# Mutating a minibinder against an ApaG domain

The target is an ApaG domain from Verrucomicrobiae.

Target sequence: MYMPNLTAPADRPHPFVYFITIRNGSSLTVTVRARKWVVRQGNGEVIVVEGDGVVGQFPRLEPGGEFSYNSCHTVSHSGEAGGAYFVDTDDGQRFSVRIPPFRLELPQWV

Starting minibinder: MKLIDTFTVNYKDEEYIIFLLDGGLLIHQPKYNRMLFFDKEKKRFLPDESKIKFTKEEIKEVLKKAKGFKELKEIIKLIEEELK

In silico complex, binder last:
């Protein structure tokens, strides 16, 4: 969601707020250990945001569990956002969960 | 989720921007670049990336100022029930 009234740096003046729910559809208990976001902008520039956990937390999700949060990315051009979450199972396996790509569209008057 | 309207209030000489969404209410303070979202369906505040968190008292005082806008009264009533 484009929110032009939010604070943004001059070199990326266009804030987009995301409202995300991570759901565990598996039969295993998992912990979200990290995320990586990739924004491919129309000018060819790529923004990568990665780090441990989500929103300063490491959600542990039982089967059918969910975790909802919101975040903001700032961009300079319209683009496409995607990436992955990295999860650990209680039995020690690690999986990546892809974030389906979605568009960040600036209004024409910008 | 869609933005319905935007309002501005002041508390302790600081500007707070109130975004009314069809799914909840988002409070933003530009000075410290922080935000806080109340999800109307889940009836709770969501975690976010803000480094400085809003206090319960701060939220209550900002919402008290925001009650002056009739469009916000119903969502603010829901939020105040959750802050008890």
């Amino acid at each position: 969601m484009y929110m032009p009234n939010l604070t943004a740096p001059a070199d990326r003046p266009h804030p987009f707020v995301y409202f995300i729910t991570i759901r565990n559809g598996s039969s295993l208990t998992v912990t979200v250990r990290a995320r990586k976001w990739v924004v491919r902008q129309g000018n060819g520039e790529v923004i990568v945001v990665e780090g441990d956990g989500v929103v300063g937390q490491f959600p542990r999700l039982e089967p059918g569990g969910e975790f909802s949060y919101n975040s903001c990315h700032t961009v300079s051009h319209s683009g496409e956002a995607g990436g992955a979450y990295f999860v650990d199972t209680d039995d020690g396996q690690r999986f990546s969960v892809r974030i389906p790509p979605f568009r960040l569209e600036l209004p024409q008057w910008v | 989720m869609k933005l319905i309207d935007t309002f501005t209030v002041n508390y302790k000489d600081e500007e707070y921007i109130i975004f009314l969404l069809d799914g909840g209410l988002l409070i933003h303070q530009p000075k410290y670049n922080r935000m806080l979202f109340f999800d109307k369906e889940k009836k709770r505040f969501l975690p976010d990336e803000s480094k400085i968190k809003f206090t319960k008292e701060e939220i209550k005082e900002v919402l008290k100022k925001a009650k002056g806008f009739k469009e916000l009264k119903e969502i603010i009533k829901l939020i105040e029930e959750e802050l008890k």

All structures and binding effects described here are model predictions rather than experimental findings.

## Round 1: E49N

Were the binder to take on E49N, predicted binding would improve. The glutamate at this loop position rests against target V55, whereas asparagine meets target S71 and hydrogen-bonds to it. Trading a charge beside a hydrophobic residue for a neutral hydrogen-bond partner may outweigh contacts lost at target L6 and T7. The mutation is kept.

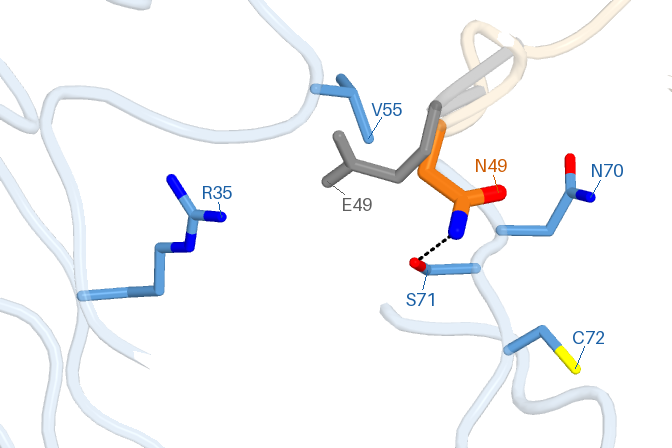
E49N near target V55, N70 and S71, with the old side chain gray, the new one orange and target residues blue. Throughout, dashed lines are the polar contacts of just the one model drawn; the text goes by what most predictions agree on, which may be fewer bonds.

## Round 2: N49I

With N49I, binding is expected to fall sharply relative to the best design so far. Isoleucine's side chain cannot hydrogen-bond to target S71 as asparagine does. That may contribute, but the variant cannot be placed reliably on the target, so its contacts are unknown. Asparagine stays.

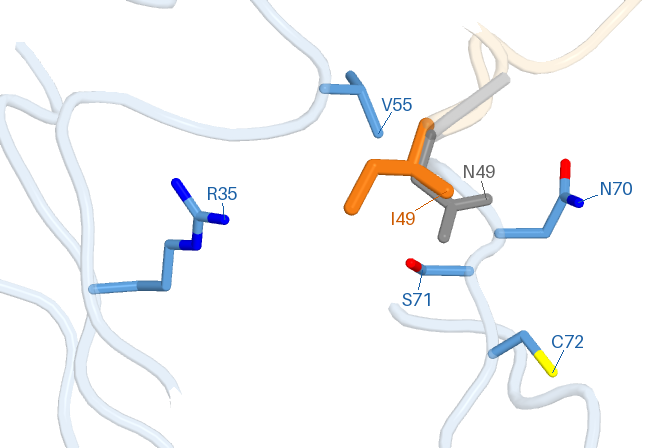
N49I beside target V55, N70 and S71.

## Round 3: M1W and L46N

The predicted effect of M1W with L46N is strongly detrimental. At the binder's N-terminus, tryptophan touches target F19 just as methionine does. In the loop, asparagine 46 gives up leucine's contact with target S68, keeps Y69 and hydrogen-bonds to N70. Binder K42 gains a salt bridge to target E66, while binder P47 loses its backbone hydrogen bond to target N70. Neither mutation can be blamed alone, and both are dropped.

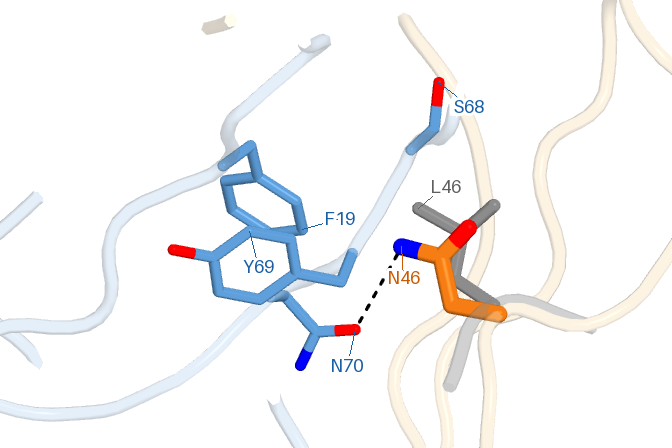
L46N with target S68, Y69 and N70.

## Round 4: D48S

Against the target, D48S makes for a worse binder in the prediction. The loop aspartate lies against target N70, while the smaller serine only grazes N70 and V55. Binder N49 also loses its hydrogen bond to target S71, and binder P47 leaves target Y69, suggesting that the loop shifts. Aspartate stays.

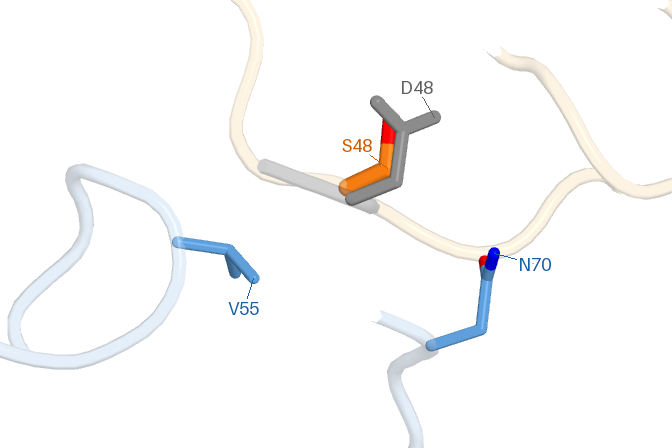
D48S near target V55 and N70.

## Round 5: I17T

The I17T mutation seems to do little to predicted binding. Isoleucine, on the binder's second strand, only brushes target N5, and threonine makes no lasting contact, so there is probably little to lose here. It is not carried forward.

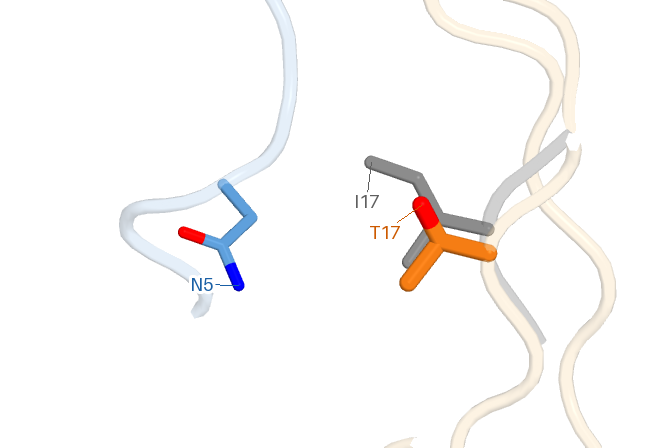
I17T and target N5.

## Round 6: N33H

N33H probably leaves the binder holding on about as tightly, according to the model. On the fourth strand, histidine keeps asparagine's contact with target T7 and adds a hydrogen bond to it. Such bonds compete with water, which may explain the lack of gain. Asparagine stays.

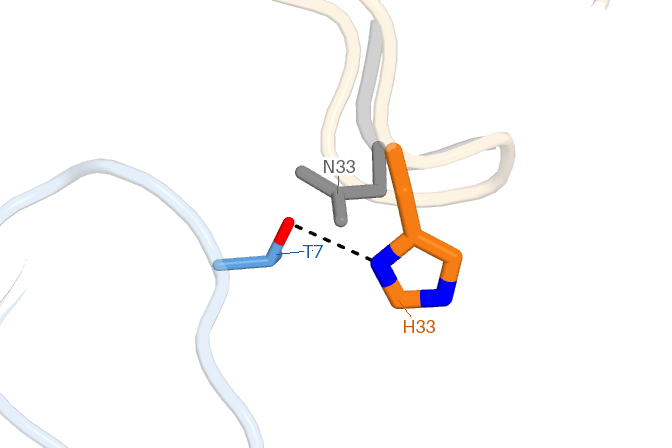
N33H beside target T7.

## Round 7: L46I

Were the binder to adopt L46I, the predicted result would be weaker binding. Isoleucine touches target S68 and Y69 as leucine does, but binder K42 and P47 lose their respective contacts with those residues. Branching next to the backbone may suit this loop poorly. The mutation is dropped.

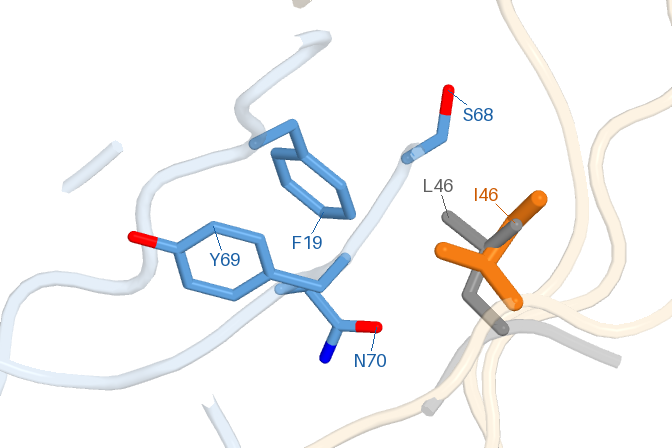
L46I with target S68, Y69 and N70.

## Round 8: L26F and L46F

Once L26F and L46F are introduced, binding is expected to drop far below the best design so far. Binder L26, on the third strand, lightly touches target M3, and binder L46 sits against target S68 and Y69. With the phenylalanines, no dependable bound arrangement emerges. Either ring could be too bulky, and neither is kept.

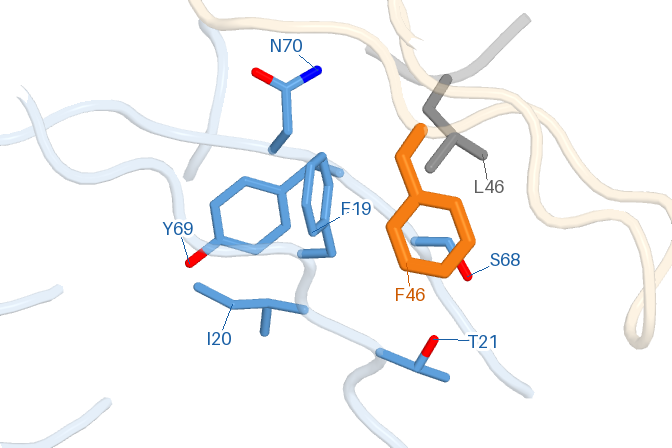
L46F among target F19, T21, S68, Y69 and N70.

## Round 9: L46H

The effect of L46H on predicted binding is favorable. Histidine preserves leucine's packing against target S68 and Y69 and adds hydrogen bonds to the backbone and side chain of target N70. A compact polar ring plausibly suits this strand, which offers both kinds of contact.

Binder K42 gains a salt bridge to target E66 and a hydrogen bond to target S68, while binder P47 loses its backbone bond to target N70. These shifts also occur in round 3, so they do not guarantee a gain. L46H joins E49N.

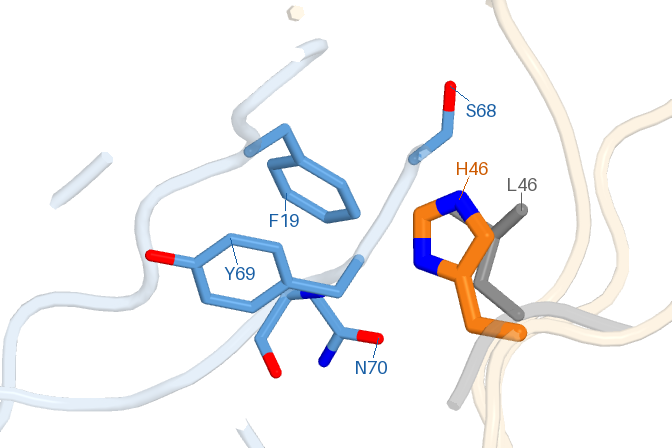
L46H with target S68, Y69 and N70.

## Round 10: L26V

Against this target, L26V is predicted to make a far worse binder. Leucine rests on target M3, and the shorter valine may not reach it, though the variant's placement is too uncertain to tell. Leucine stays.

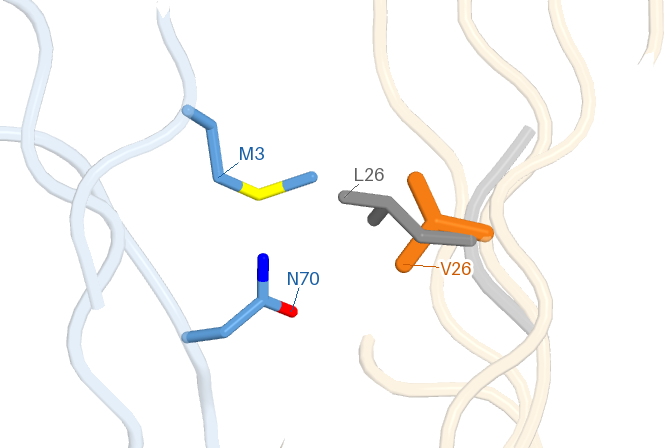
L26V laid onto the earlier design's pose, with target M3 and N70.

## Round 11: H28Y and D48T

Together, H28Y and D48T seem to help predicted binding. On the third strand, tyrosine retains histidine's contact with target L6 and adds hydrogen bonds to the backbone and side chain of target T7. Threonine 48 skims target V55, replacing an aspartate that by now has no steady contact, and binder M35 gains a contact with target V17. Tyrosine's new bonds are a plausible reason, but neither mutation is tested alone. Both are kept.

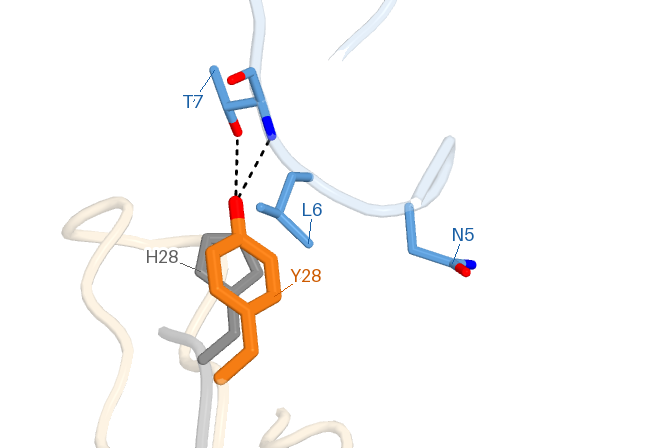
H28Y beside target N5, L6 and T7.

## Round 12: H46L

H46L probably leaves the binder far less tightly bound, by the model's estimate. Leucine still covers target S68 and Y69, but histidine's hydrogen bonds to target N70 disappear. Binder P47 and T48 bond to that residue's backbone instead, apparently without compensating. Histidine stays.

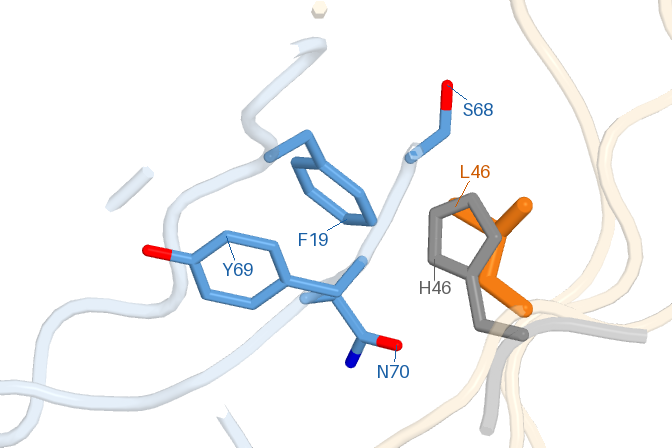
H46L with target S68, Y69 and N70.

## Round 13: Y28I and N49H

Were the binder to take on Y28I and N49H, predicted binding would weaken. Isoleucine 28 touches target M3 as well as L6, but forfeits tyrosine's hydrogen bonds to target T7. Histidine 49 keeps asparagine's contact with target V55 and adds G56. The new packing may not repay the lost bonds, though either mutation could be responsible. Both are dropped.

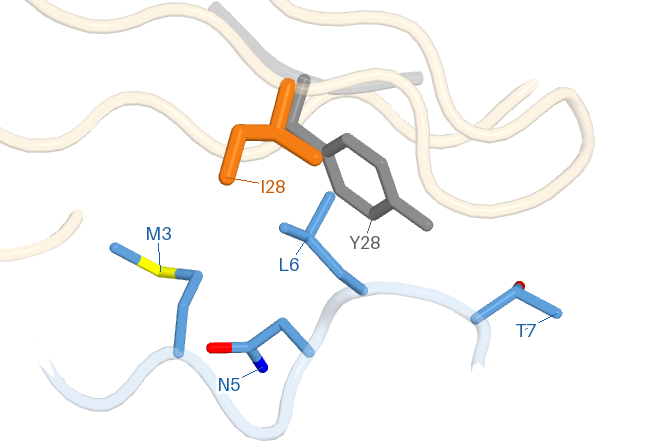
Y28I near target M3, L6 and T7.

## Round 14: N33P and H46L

With N33P and H46L in place, binding is expected to decrease steeply from the best design so far. Proline 33 maintains the contact with target T7, while leucine 46 again loses the hydrogen bonds to target N70. H46L alone causes a large predicted loss in round 12, so proline's effect is unclear. Neither is kept.

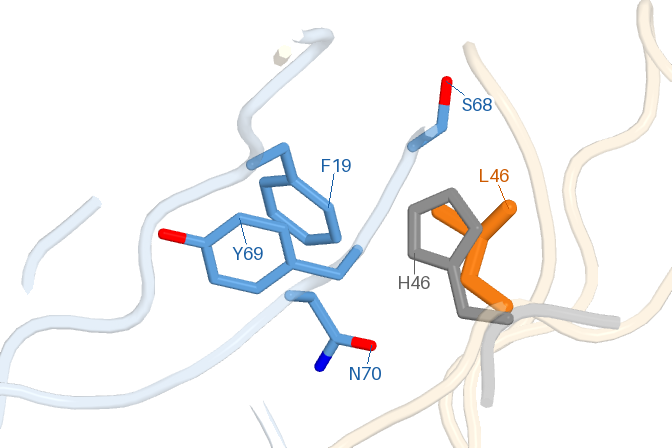
H46L near target F19, S68, Y69 and N70.

## Round 15: L3F and L21F

The computed effect of L3F with L21F is severely detrimental. Near the binder's N-terminus, phenylalanine 3 turns a glancing touch on target M1 into full contact. On the second strand, phenylalanine 21 keeps leucine's contacts with target M1 and F19 and adds M3. These contacts do not explain the loss. Both leucines stay.

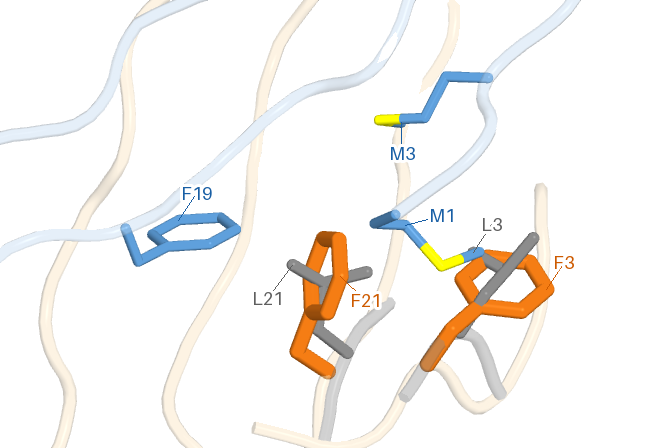
L3F and L21F with target M1, M3 and F19.

## Round 16: F37W and H46I

F37W with H46I makes for a much worse binder in the model. On the fourth strand, tryptophan keeps phenylalanine's contact with target F19 and also reaches N70. Isoleucine 46 still lies against target S68 and Y69 but lacks histidine's hydrogen bonds to N70. That echoes H46L, although tryptophan may contribute too. The pair is discarded.

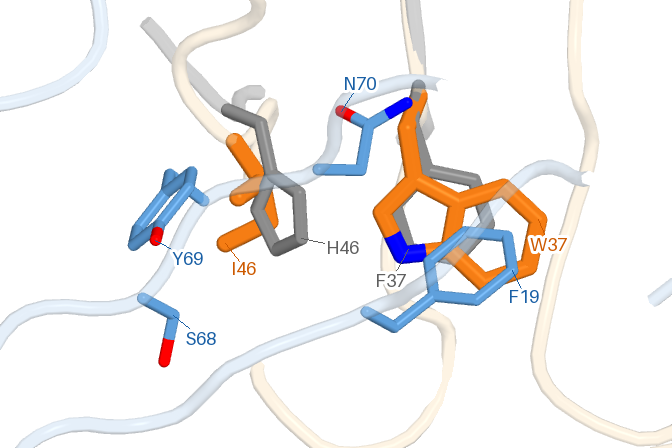
F37W and H46I with target F19, S68, Y69 and N70.

## Round 17: H46E

The H46E mutation seems to hurt predicted binding badly. Like histidine, glutamate touches target S68 and Y69 and hydrogen-bonds to the backbone and side chain of N70, so contacts alone do not account for the result. Partly burying a negative charge may be costly, or the ring's shape may matter. Histidine stays.

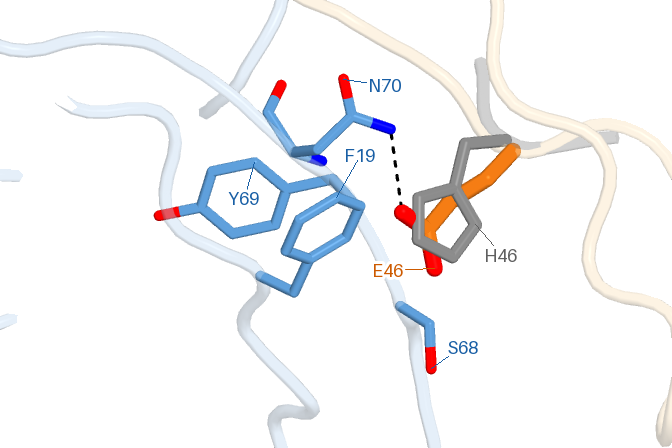
H46E with target S68, Y69 and N70.

## Round 18: F37Y and H46Q

F37Y with H46Q probably leaves the binder with a far weaker predicted grip. Tyrosine 37 touches target F19 as phenylalanine does. Glutamine 46 keeps histidine's packing and its bond to the side chain of target N70, but its backbone partner switches from N70 to Y69. Binder P47 also leaves target V55. Altered loop geometry or tyrosine's added hydroxyl could be responsible, and neither mutation is kept.

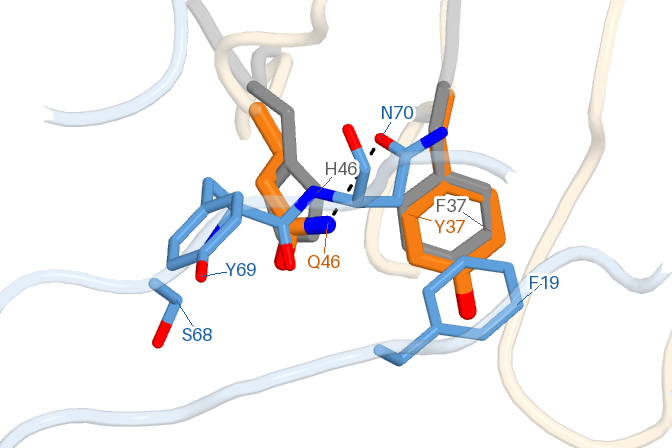
F37Y and H46Q with target F19, S68, Y69 and N70.

## The resulting design

The best design overall carries H28Y, L46H, D48T and E49N. It is predicted to bind far better than the starting design, with a confidently modelled interface.

Final sequence: MKLIDTFTVNYKDEEYIIFLLDGGLLIYQPKYNRMLFFDKEKKRFHPTNSKIKFTKEEIKEVLKKAKGFKELKEIIKLIEEELK

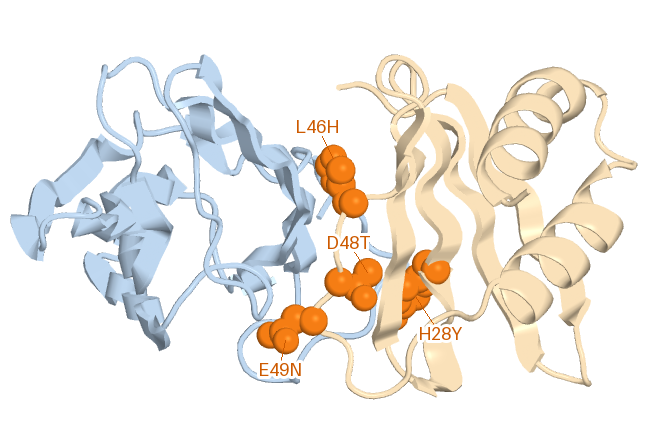
The whole final complex, with the target pale blue, the binder pale orange and the mutated side chains as orange spheres.

## What this target wants from a binder

Along the target strand from E66 to N70, the predictions favor histidine at binder position 46, where it combines packing with hydrogen bonding. Leucine, isoleucine and glutamate do less well, as do the double mutants containing asparagine, glutamine or phenylalanine there. Nearby, binder K42 pairs its positive charge with target E66, and binder P47 rests on target V55 and F67, though neither is varied. Binder position 49 prefers neutral, polar asparagine to glutamate or isoleucine. At 48, serine is unfavorable, while threonine is part of a favorable pair.

At the target's N-terminal loop, the predictions favor a design with tyrosine at binder position 28, touching target L6 and hydrogen-bonding to T7. Binder F19, L21, L26, M35 and F37 supply hydrophobic cover for target M1, M3, L6, V17 and F19. The predictions argue against shortening binder L26 or enlarging this cluster, although the larger aromatics are tested only in paired mutations. Extra contacts alone do not reliably improve predicted binding.